Researcher: Which surface does this 80-residue minibinder cover on its target, an Lrp/AsnC family transcriptional regulator from Sphingomonadales?

The target sequence is: MLARSVPLSASAVTRRVRRLRSEGFIAADVAMLAPKLTARRLRALVRVQVHEHAEERGIAALRASLAAEDAVQMILDVAGADDLAVLVCVRDMADYNALAERLFQNEPAVRRYETSFIKRVHKQVRW

The starting binder is: SGPVYITPEQLKEIIKAAFSSEINDEEAQELVDEIAGDEELVEVEEIREKVADLKKKGVKFSKQGEENFEFQLDLVEENN

The predicted pose of the binder on its target:
């Protein structure tokens, strides 16, 4: 049931946010929450090599499976020895292992994959 | 701060994530058994020492796998 909607207009929400910020609650609360909300997200760049004999139907199915995963942030066709570069963001190692098993380890089109965990992001801009 | 410990199950997860296609479940378990033995908790520094010993004995780890593994151990220590 979608009976639930934003109970306030966009302008009313804006006024409430502005008031909370002017009273110091939002800035302090956001600052305290921001480290917890952004802390310890596990990010990985996964390079994937597909089998030379993989059919295009199988490769397309792989891309579709990757695109359907909320944890997958980017899917890139790349030049060189690997065929795909996939950026993933998960909560922890167990989630990463389950994702990798489902998407890469148990995927017939994948010959091999190599994970580089992202230690730090120094710069990120929109493409 | 003091010593940091993880379980053999956590160690297995770290190994599997670090080495990706290079290691299957059975190989990961064998490595866990070698490092942790029968212990319910393994100190992170002991894990590092055991891995170094395995390398001296000729066990080969890819550079990427080792760097991933060390990153994960550092992360465990930072969170404790």
């Amino acid at each position: 049931m979608l009976a639930r909607s934003v109970p306030l207009s966009a302008s009313a929400v804006t006024r409430r946010v502005r008031r909370l910020r002017s009273e110091g609650f939002i800035a302090a609360d956001v600052a305290m929450l921001a480290p917890k909300l952004t802390a310890r997200r596990l990010r990985a760049l996964v390079r994937v090599q597909v089998h030379e004999h993989a059919e295009e139907r199988g490769i397309a199915a792989l891309r579709a499976s990757l695109a359907a995963e909320d944890a997958v942030q980017m899917i890139l066709d790349v030049a060189g020895a690997d065929d795909l570069a996939v950026l993933v963001c998960v909560r922890d190692m167990a989630d990463y292992n389950a994702l990798a098993e489902r998407l890469f380890q148990n995927e017939p089109a994948v010959r091999r994959y190599e994970t580089s965990f992202i230690k730090r992001v120094h710069k990120q801009v929109r493409w | 701060s003091g010593p940091v410990y993880i379980t053999p199950e956590q160690l297995k997860e770290i190994i599997k994530a670090a080495f990706s296609s290079e290691i299957n479940d059975e190989e990961a378990q064998e490595l866990v058994d070698e490092i942790a033995g029968d212990e319910e908790l393994v100190e992170v520094e002991e894990i590092r020492e055991k891995v170094a010993d395995l390398k001296k004995k000729g066990v080969k780890f890819s550079k990427q796998g080792e760097e991933n593994f060390e990153f994960q151990l550092d992360l465990v220590e930072e969170n404790n």

Modeller: It covers a target strand running from Y113 to F117 and a neighbouring helix bearing M93, Y96 and N97. M93 and F117 offer nonpolar surface, while N97 and the strand offer hydrogen bonds. The binder meets them with helix 1, the following loop and helix 4. All structures and outcomes here are computed predictions, with no experiment to confirm them.

Researcher: How does the replacement A17H fare?

Modeller: Binder A17, in helix 1, nestles against target M93, Y96 and F117, and its backbone hydrogen-bonds to N97. With histidine, predicted binding is far weaker. No reliable pose emerges, probably because the ring cannot fit a space suited to a methyl group.

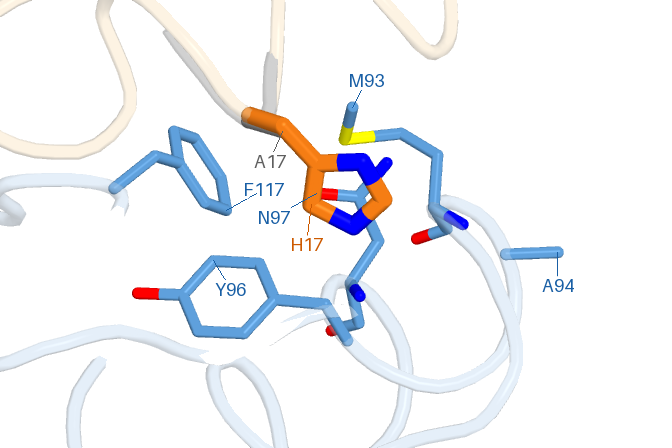
A17H laid onto the earlier pose, with the old side chain gray, the new one orange and target M93, Y96, N97 and F117 blue. In every panel, a dashed line is a polar contact in that particular model; the description keeps to bonds found in a majority of the models.

Researcher: What about F71V, in helix 4?

Modeller: The phenylalanine lies against target F117 and K119. This candidate ranks far worse and cannot be placed with confidence. A short, branched valine likely cannot supply the ring's broad contact.

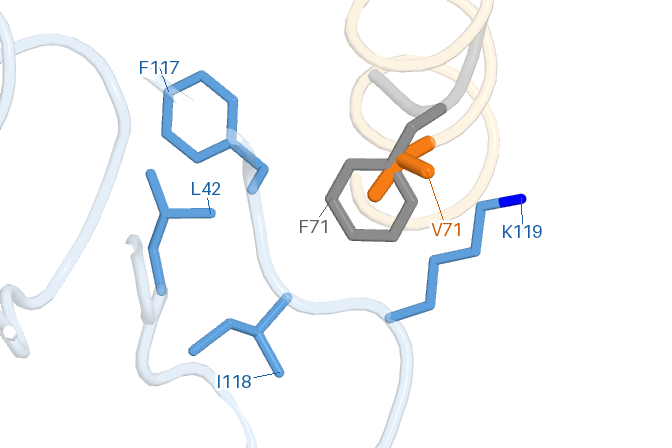
F71V with target L42, F117, I118 and K119.

Researcher: And S20G, in the loop after helix 1?

Modeller: The serine touches target Y113 and hydrogen-bonds to T115. Glycine comes out ahead in the prediction, so S20G enters the running best. The pose shifts, and glycine only grazes target Q105 and Y113. Those contacts do not explain the gain, though a more flexible backbone may let the binder settle better.

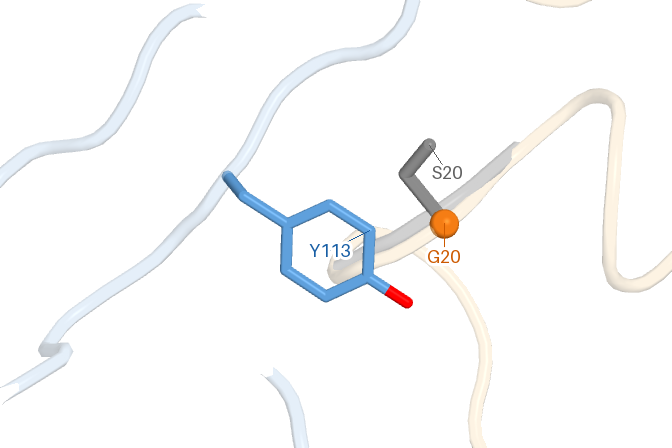
S20G near target Y113, with the old binder laid onto the new pose.

Researcher: On that background, what does L75F do?

Modeller: This helix 4 leucine just brushes target R40 and L42. The predicted loss is large, and the binder's placement becomes uncertain. A rigid ring may be hard to accommodate at this edge.

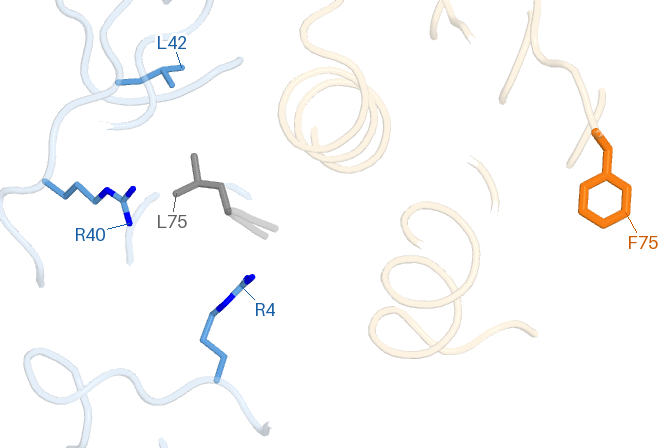
L75F laid onto the earlier pose, beside target R4, R40 and L42.

Researcher: What happens with T7F?

Modeller: Binder T7 sits in a loop with no consistent target contact. The predicted effect is negative. In a shifted pose, phenylalanine meets target L8, R16 and V30. Binder Y5 also touches target A28 and pairs backbones with A31, while binder E9 forms a salt bridge with target R16. The shift may cost more than these additions repay.

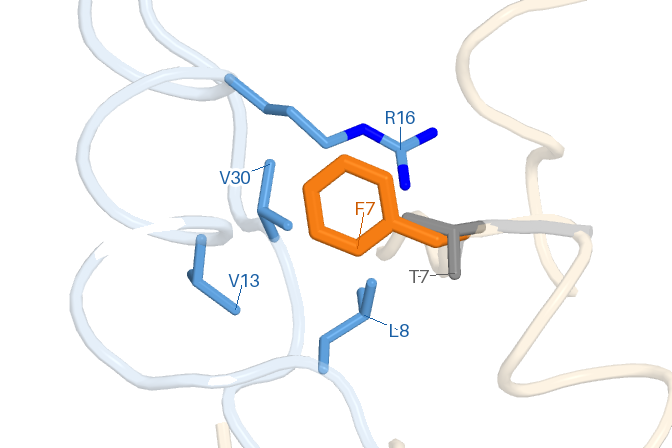
T7F with target L8, R16 and V30, the old binder laid onto the new pose.

Researcher: How about N68W?

Modeller: From helix 4, the asparagine hydrogen-bonds to the backbone of target T115 and F117 and rests against F117. Predicted binding is much weaker with tryptophan, and there is no dependable pose. An amide can both donate and accept hydrogen bonds along a strand, an arrangement the bulky indole presumably cannot reproduce.

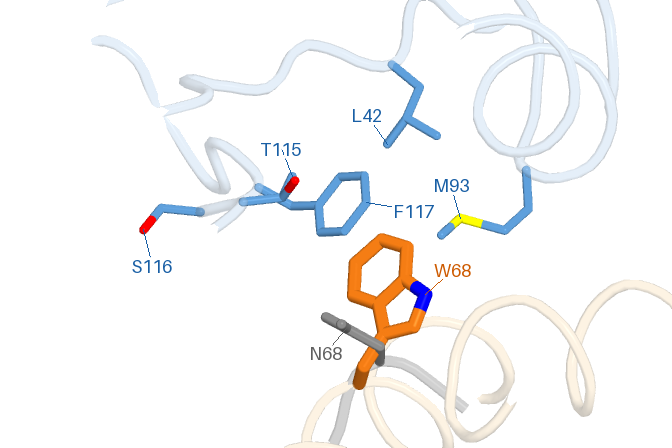
N68W with target M93, T115, S116 and F117.

Researcher: And Q72E, one helical turn along?

Modeller: The glutamine leans on target M93 and F117. Glutamate comes out far behind in the prediction, without a convincing pose. Since the shape hardly changes, the likely problem is burying a negative charge against nonpolar side chains.

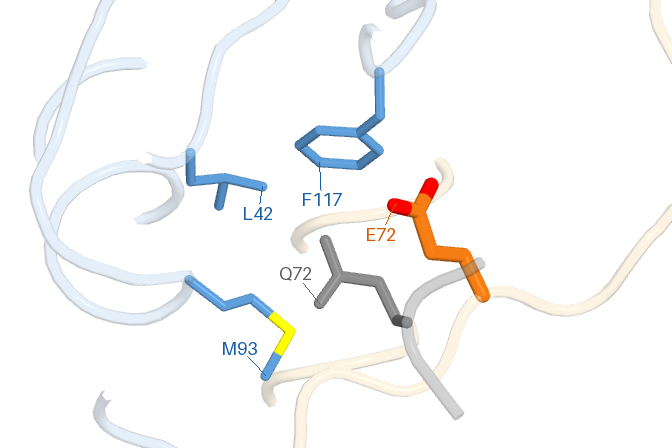
Q72E laid onto the earlier pose, near target L42, M93 and F117.

Researcher: Back in helix 1, what does E13V give?

Modeller: In the running best, binder E13 makes a backbone hydrogen bond to target N97. Valine ranks worse. It keeps that bond and touches target M93, but the pose moves, also separating binder E22 from the like-charged target E114. These contacts leave the loss unexplained; valine's poorer fit to a helix may contribute.

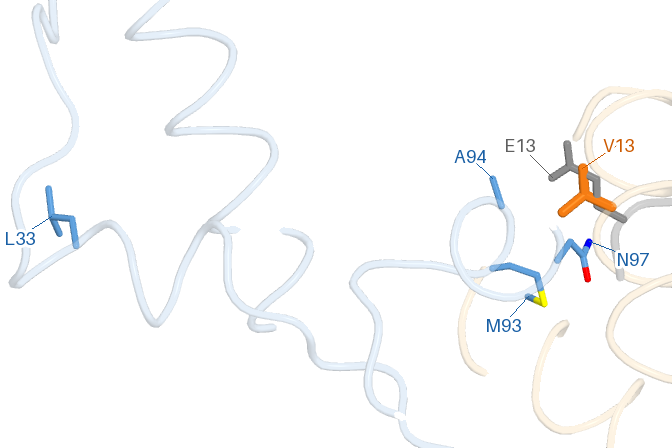
E13V with target L33, M93, A94 and N97.

Researcher: What about A17L?

Modeller: The alanine is tucked against target M93 and F117, its backbone bonded to N97. Leucine brings a large predicted loss and no trustworthy placement. Since both histidine and nonpolar leucine do badly, size looks like the constraint.

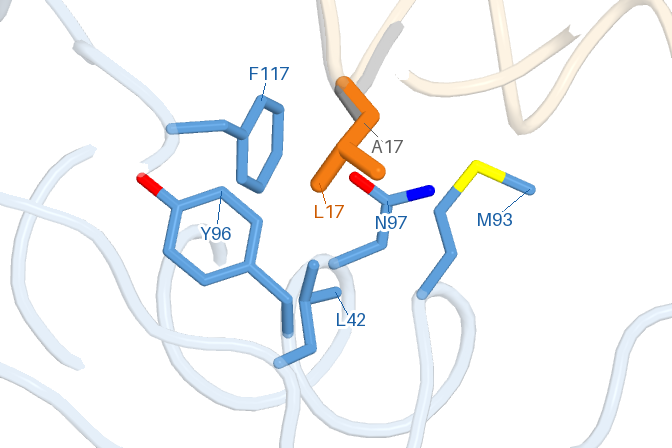
A17L laid onto the earlier pose, among target M93, Y96, N97 and F117.

Researcher: How does I14L compare with the running best?

Modeller: This helix 1 isoleucine contacts target M93. Predicted binding is weaker with leucine. The binder shifts, and leucine reaches target L33 as well as M93. Binder E13 also meets target L33, and binder Y5 and N80 engage target A31. The altered branching may favor a less suitable seating.

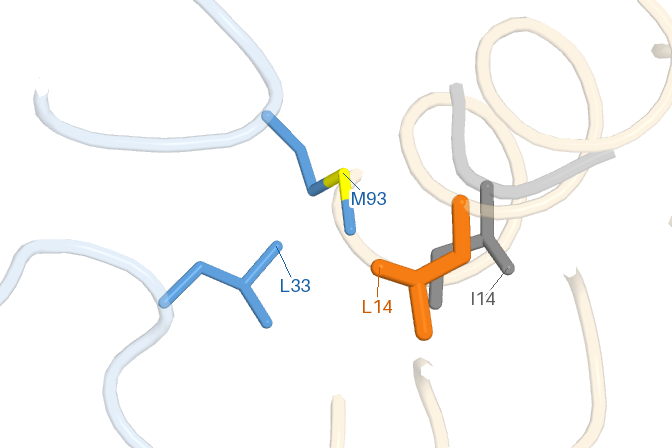
I14L with target L33 and M93.

Researcher: And N80F, at the binder's C-terminus?

Modeller: The asparagine has no lasting contact with the target. This candidate ranks about the same, so the running best stands. The pose shifts and phenylalanine touches target A31, while binder S21 leaves target R112 and binder E22 moves away from target E114. These changes may simply cancel.

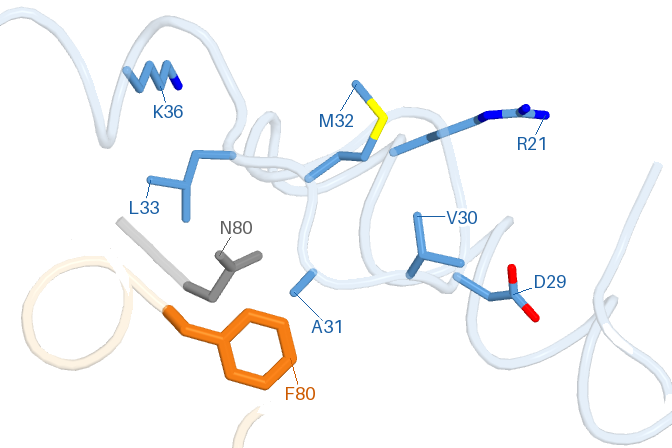
N80F with target V30, A31, M32 and L33.

Researcher: What does F71L do?

Modeller: The ring currently lies against target L42, F117 and K119. The predicted effect is strongly negative, leaving no credible pose. Leucine, like valine, is nonpolar, so this position seems to need a flat aromatic face too.

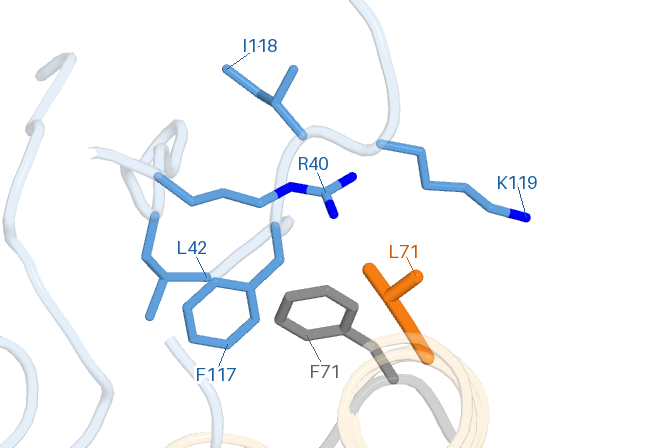
F71L with target L42, F117, I118 and K119.

Researcher: How about Q64L?

Modeller: This helix 4 glutamine lies across target E114 and S116 and hydrogen-bonds to S116. Leucine ranks far worse, and the complex is no longer confidently predicted. It probably covers polar groups without offering them a hydrogen-bond partner.

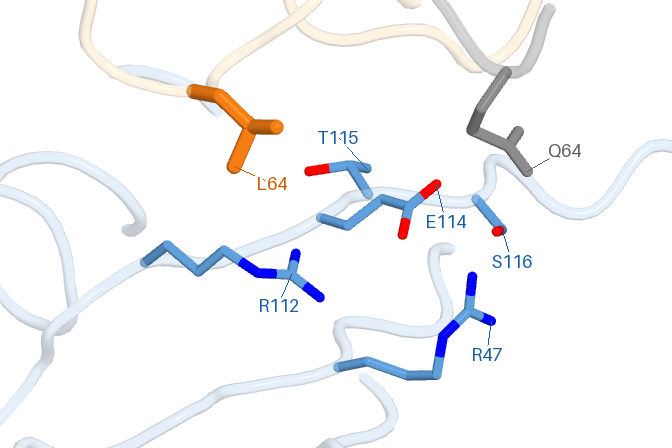
Q64L laid onto the earlier pose, beside target E114, T115 and S116.

Researcher: What happens with F71Y?

Modeller: Again the phenylalanine starts against target L42, F117 and K119. Tyrosine gives a predicted gain and joins S20G in the running best. It contacts target F117 and K119, though no longer L42. It likely preserves the aromatic packing while adding a hydroxyl suited to the more polar surroundings of the target loop.

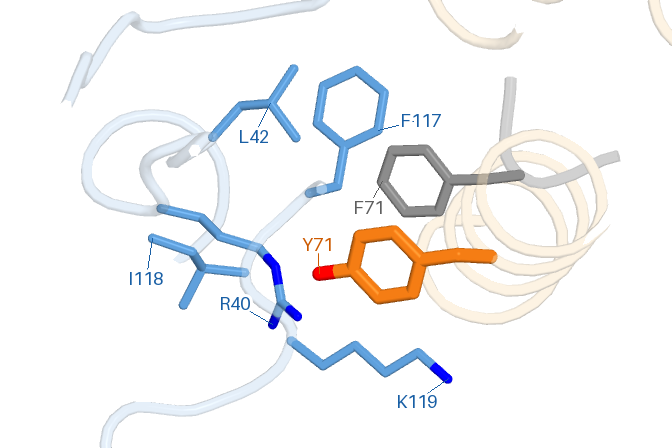
F71Y with target L42, F117, I118 and K119.

Researcher: And Q72L next to it?

Modeller: The glutamine rests on target M93 and F117. With leucine, predicted binding is far stronger, and Q72L is carried forward. Leucine touches the same residues. Elsewhere, binder E13 gains contact with target A94 and binder L75 with target R40, while binder S21 trades contact with target R112 for a backbone hydrogen bond to Y113. Taken with the glutamate result, this suggests the patch prefers a hydrocarbon partner, which is cheaper to remove from water.

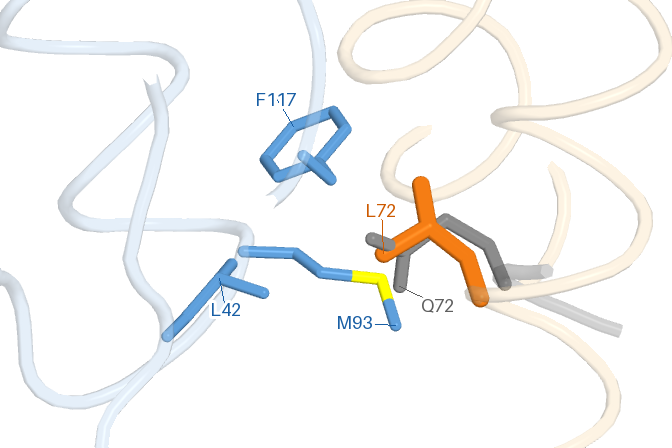
Q72L with target L42, M93 and F117.

Researcher: How does L75F fare on this new background?

Modeller: Binder L75 now sits against target R40. Phenylalanine comes out behind in the prediction, less severely than before. It touches target R40, R41, L42 and M93, and binder L72 reaches target L42, but binder S21 loses its backbone bond to target Y113. Extra bulk at one end may disturb the fit at the other.

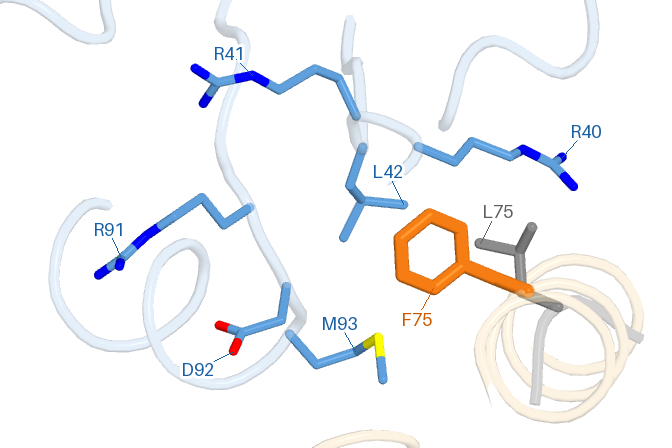
L75F with target R40, R41, L42 and M93.

Researcher: What about E13P?

Modeller: The glutamate now touches target A94 and hydrogen-bonds to N97 through both backbone and side chain. Proline has a negative predicted effect. Only the backbone bond survives, and binder L75 loses contact with target R40. Losing the side-chain interactions may matter, and proline, like valine, is a poorer helix former than glutamate.

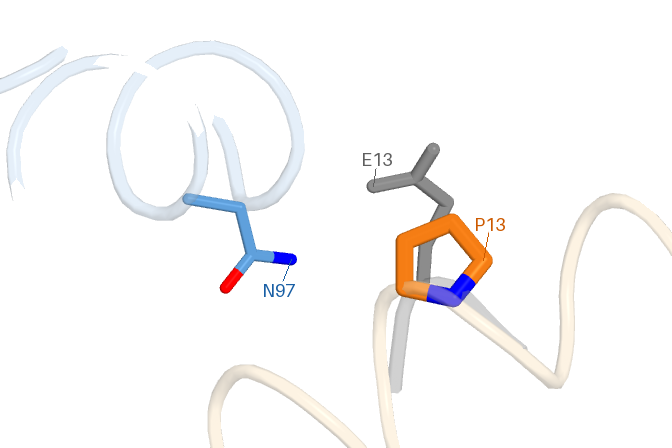
E13P near target N97, with the old binder laid onto the new pose.

Researcher: What does Y71D give?

Modeller: In the running best, the tyrosine lies against target F117 and K119 and hydrogen-bonds to the backbone of I118. Aspartate ranks far worse, with no reliable placement. Any attraction to target K119 apparently cannot make up for the missing ring.

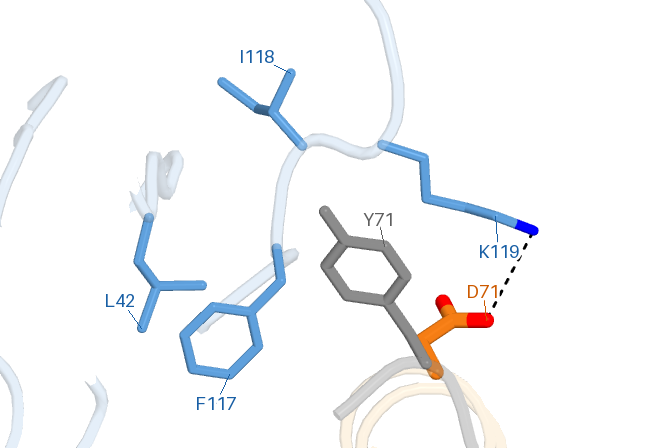
Y71D with target L42, F117, I118 and K119.

Researcher: And N68L?

Modeller: The asparagine still bonds to the backbone of target T115 and F117 and touches F117. Leucine causes a large predicted loss and leaves the pose unresolved. It is close to asparagine in size, so lost hydrogen bonds are the likeliest explanation it shares with tryptophan.

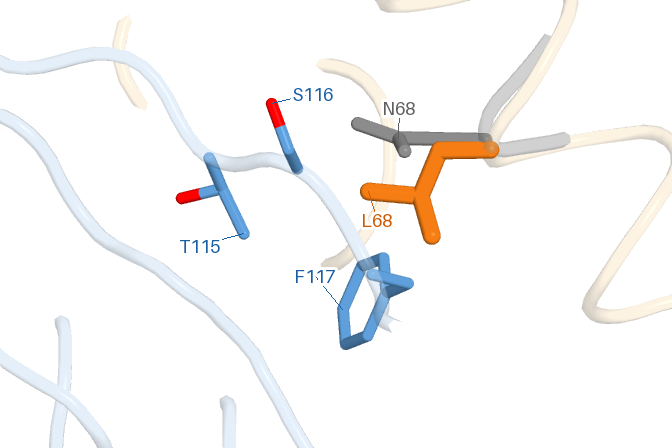
N68L laid onto the earlier pose, beside target T115, S116 and F117.

Researcher: Which design is best overall?

Modeller: S20G+F71Y+Q72L, which ranks far better than the start and has a confidently predicted interface. Its sequence is: SGPVYITPEQLKEIIKAAFGSEINDEEAQELVDEIAGDEELVEVEEIREKVADLKKKGVKFSKQGEENFEYLLDLVEENN

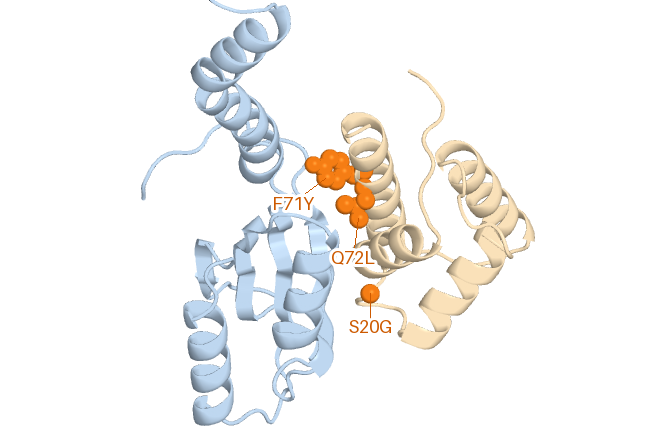
The final complex, with the target pale blue, the binder pale orange and the side chains that differ from the start as orange spheres.

Researcher: So what does this target want from a binder?

Modeller: The predictions favor closely fitted nonpolar side chains around target M93 and F117: a small alanine at binder position 17, isoleucine at 14 and leucine at 72. At binder position 71 they favor an aromatic ring, with tyrosine best among those tried.

Along the target strand they favor polar partners, with binder N68 bonding to the backbone and binder Q64 to target S116. Glycine is preferred to serine at binder position 20. In the best design, binder E13 bonds to target N97, and target R40 meets binder L75 and forms a salt bridge with binder E78, whose contribution is untested.

On the binder, the predictions argue against extra bulk at 17 or 75, negative charge or a missing ring at 71, negative charge at 72, nonpolar replacements at 64 or 68, and poor helix formers at 13. Added peripheral contacts bring no predicted gain by themselves, so matching the chemistry of the central patch comes first.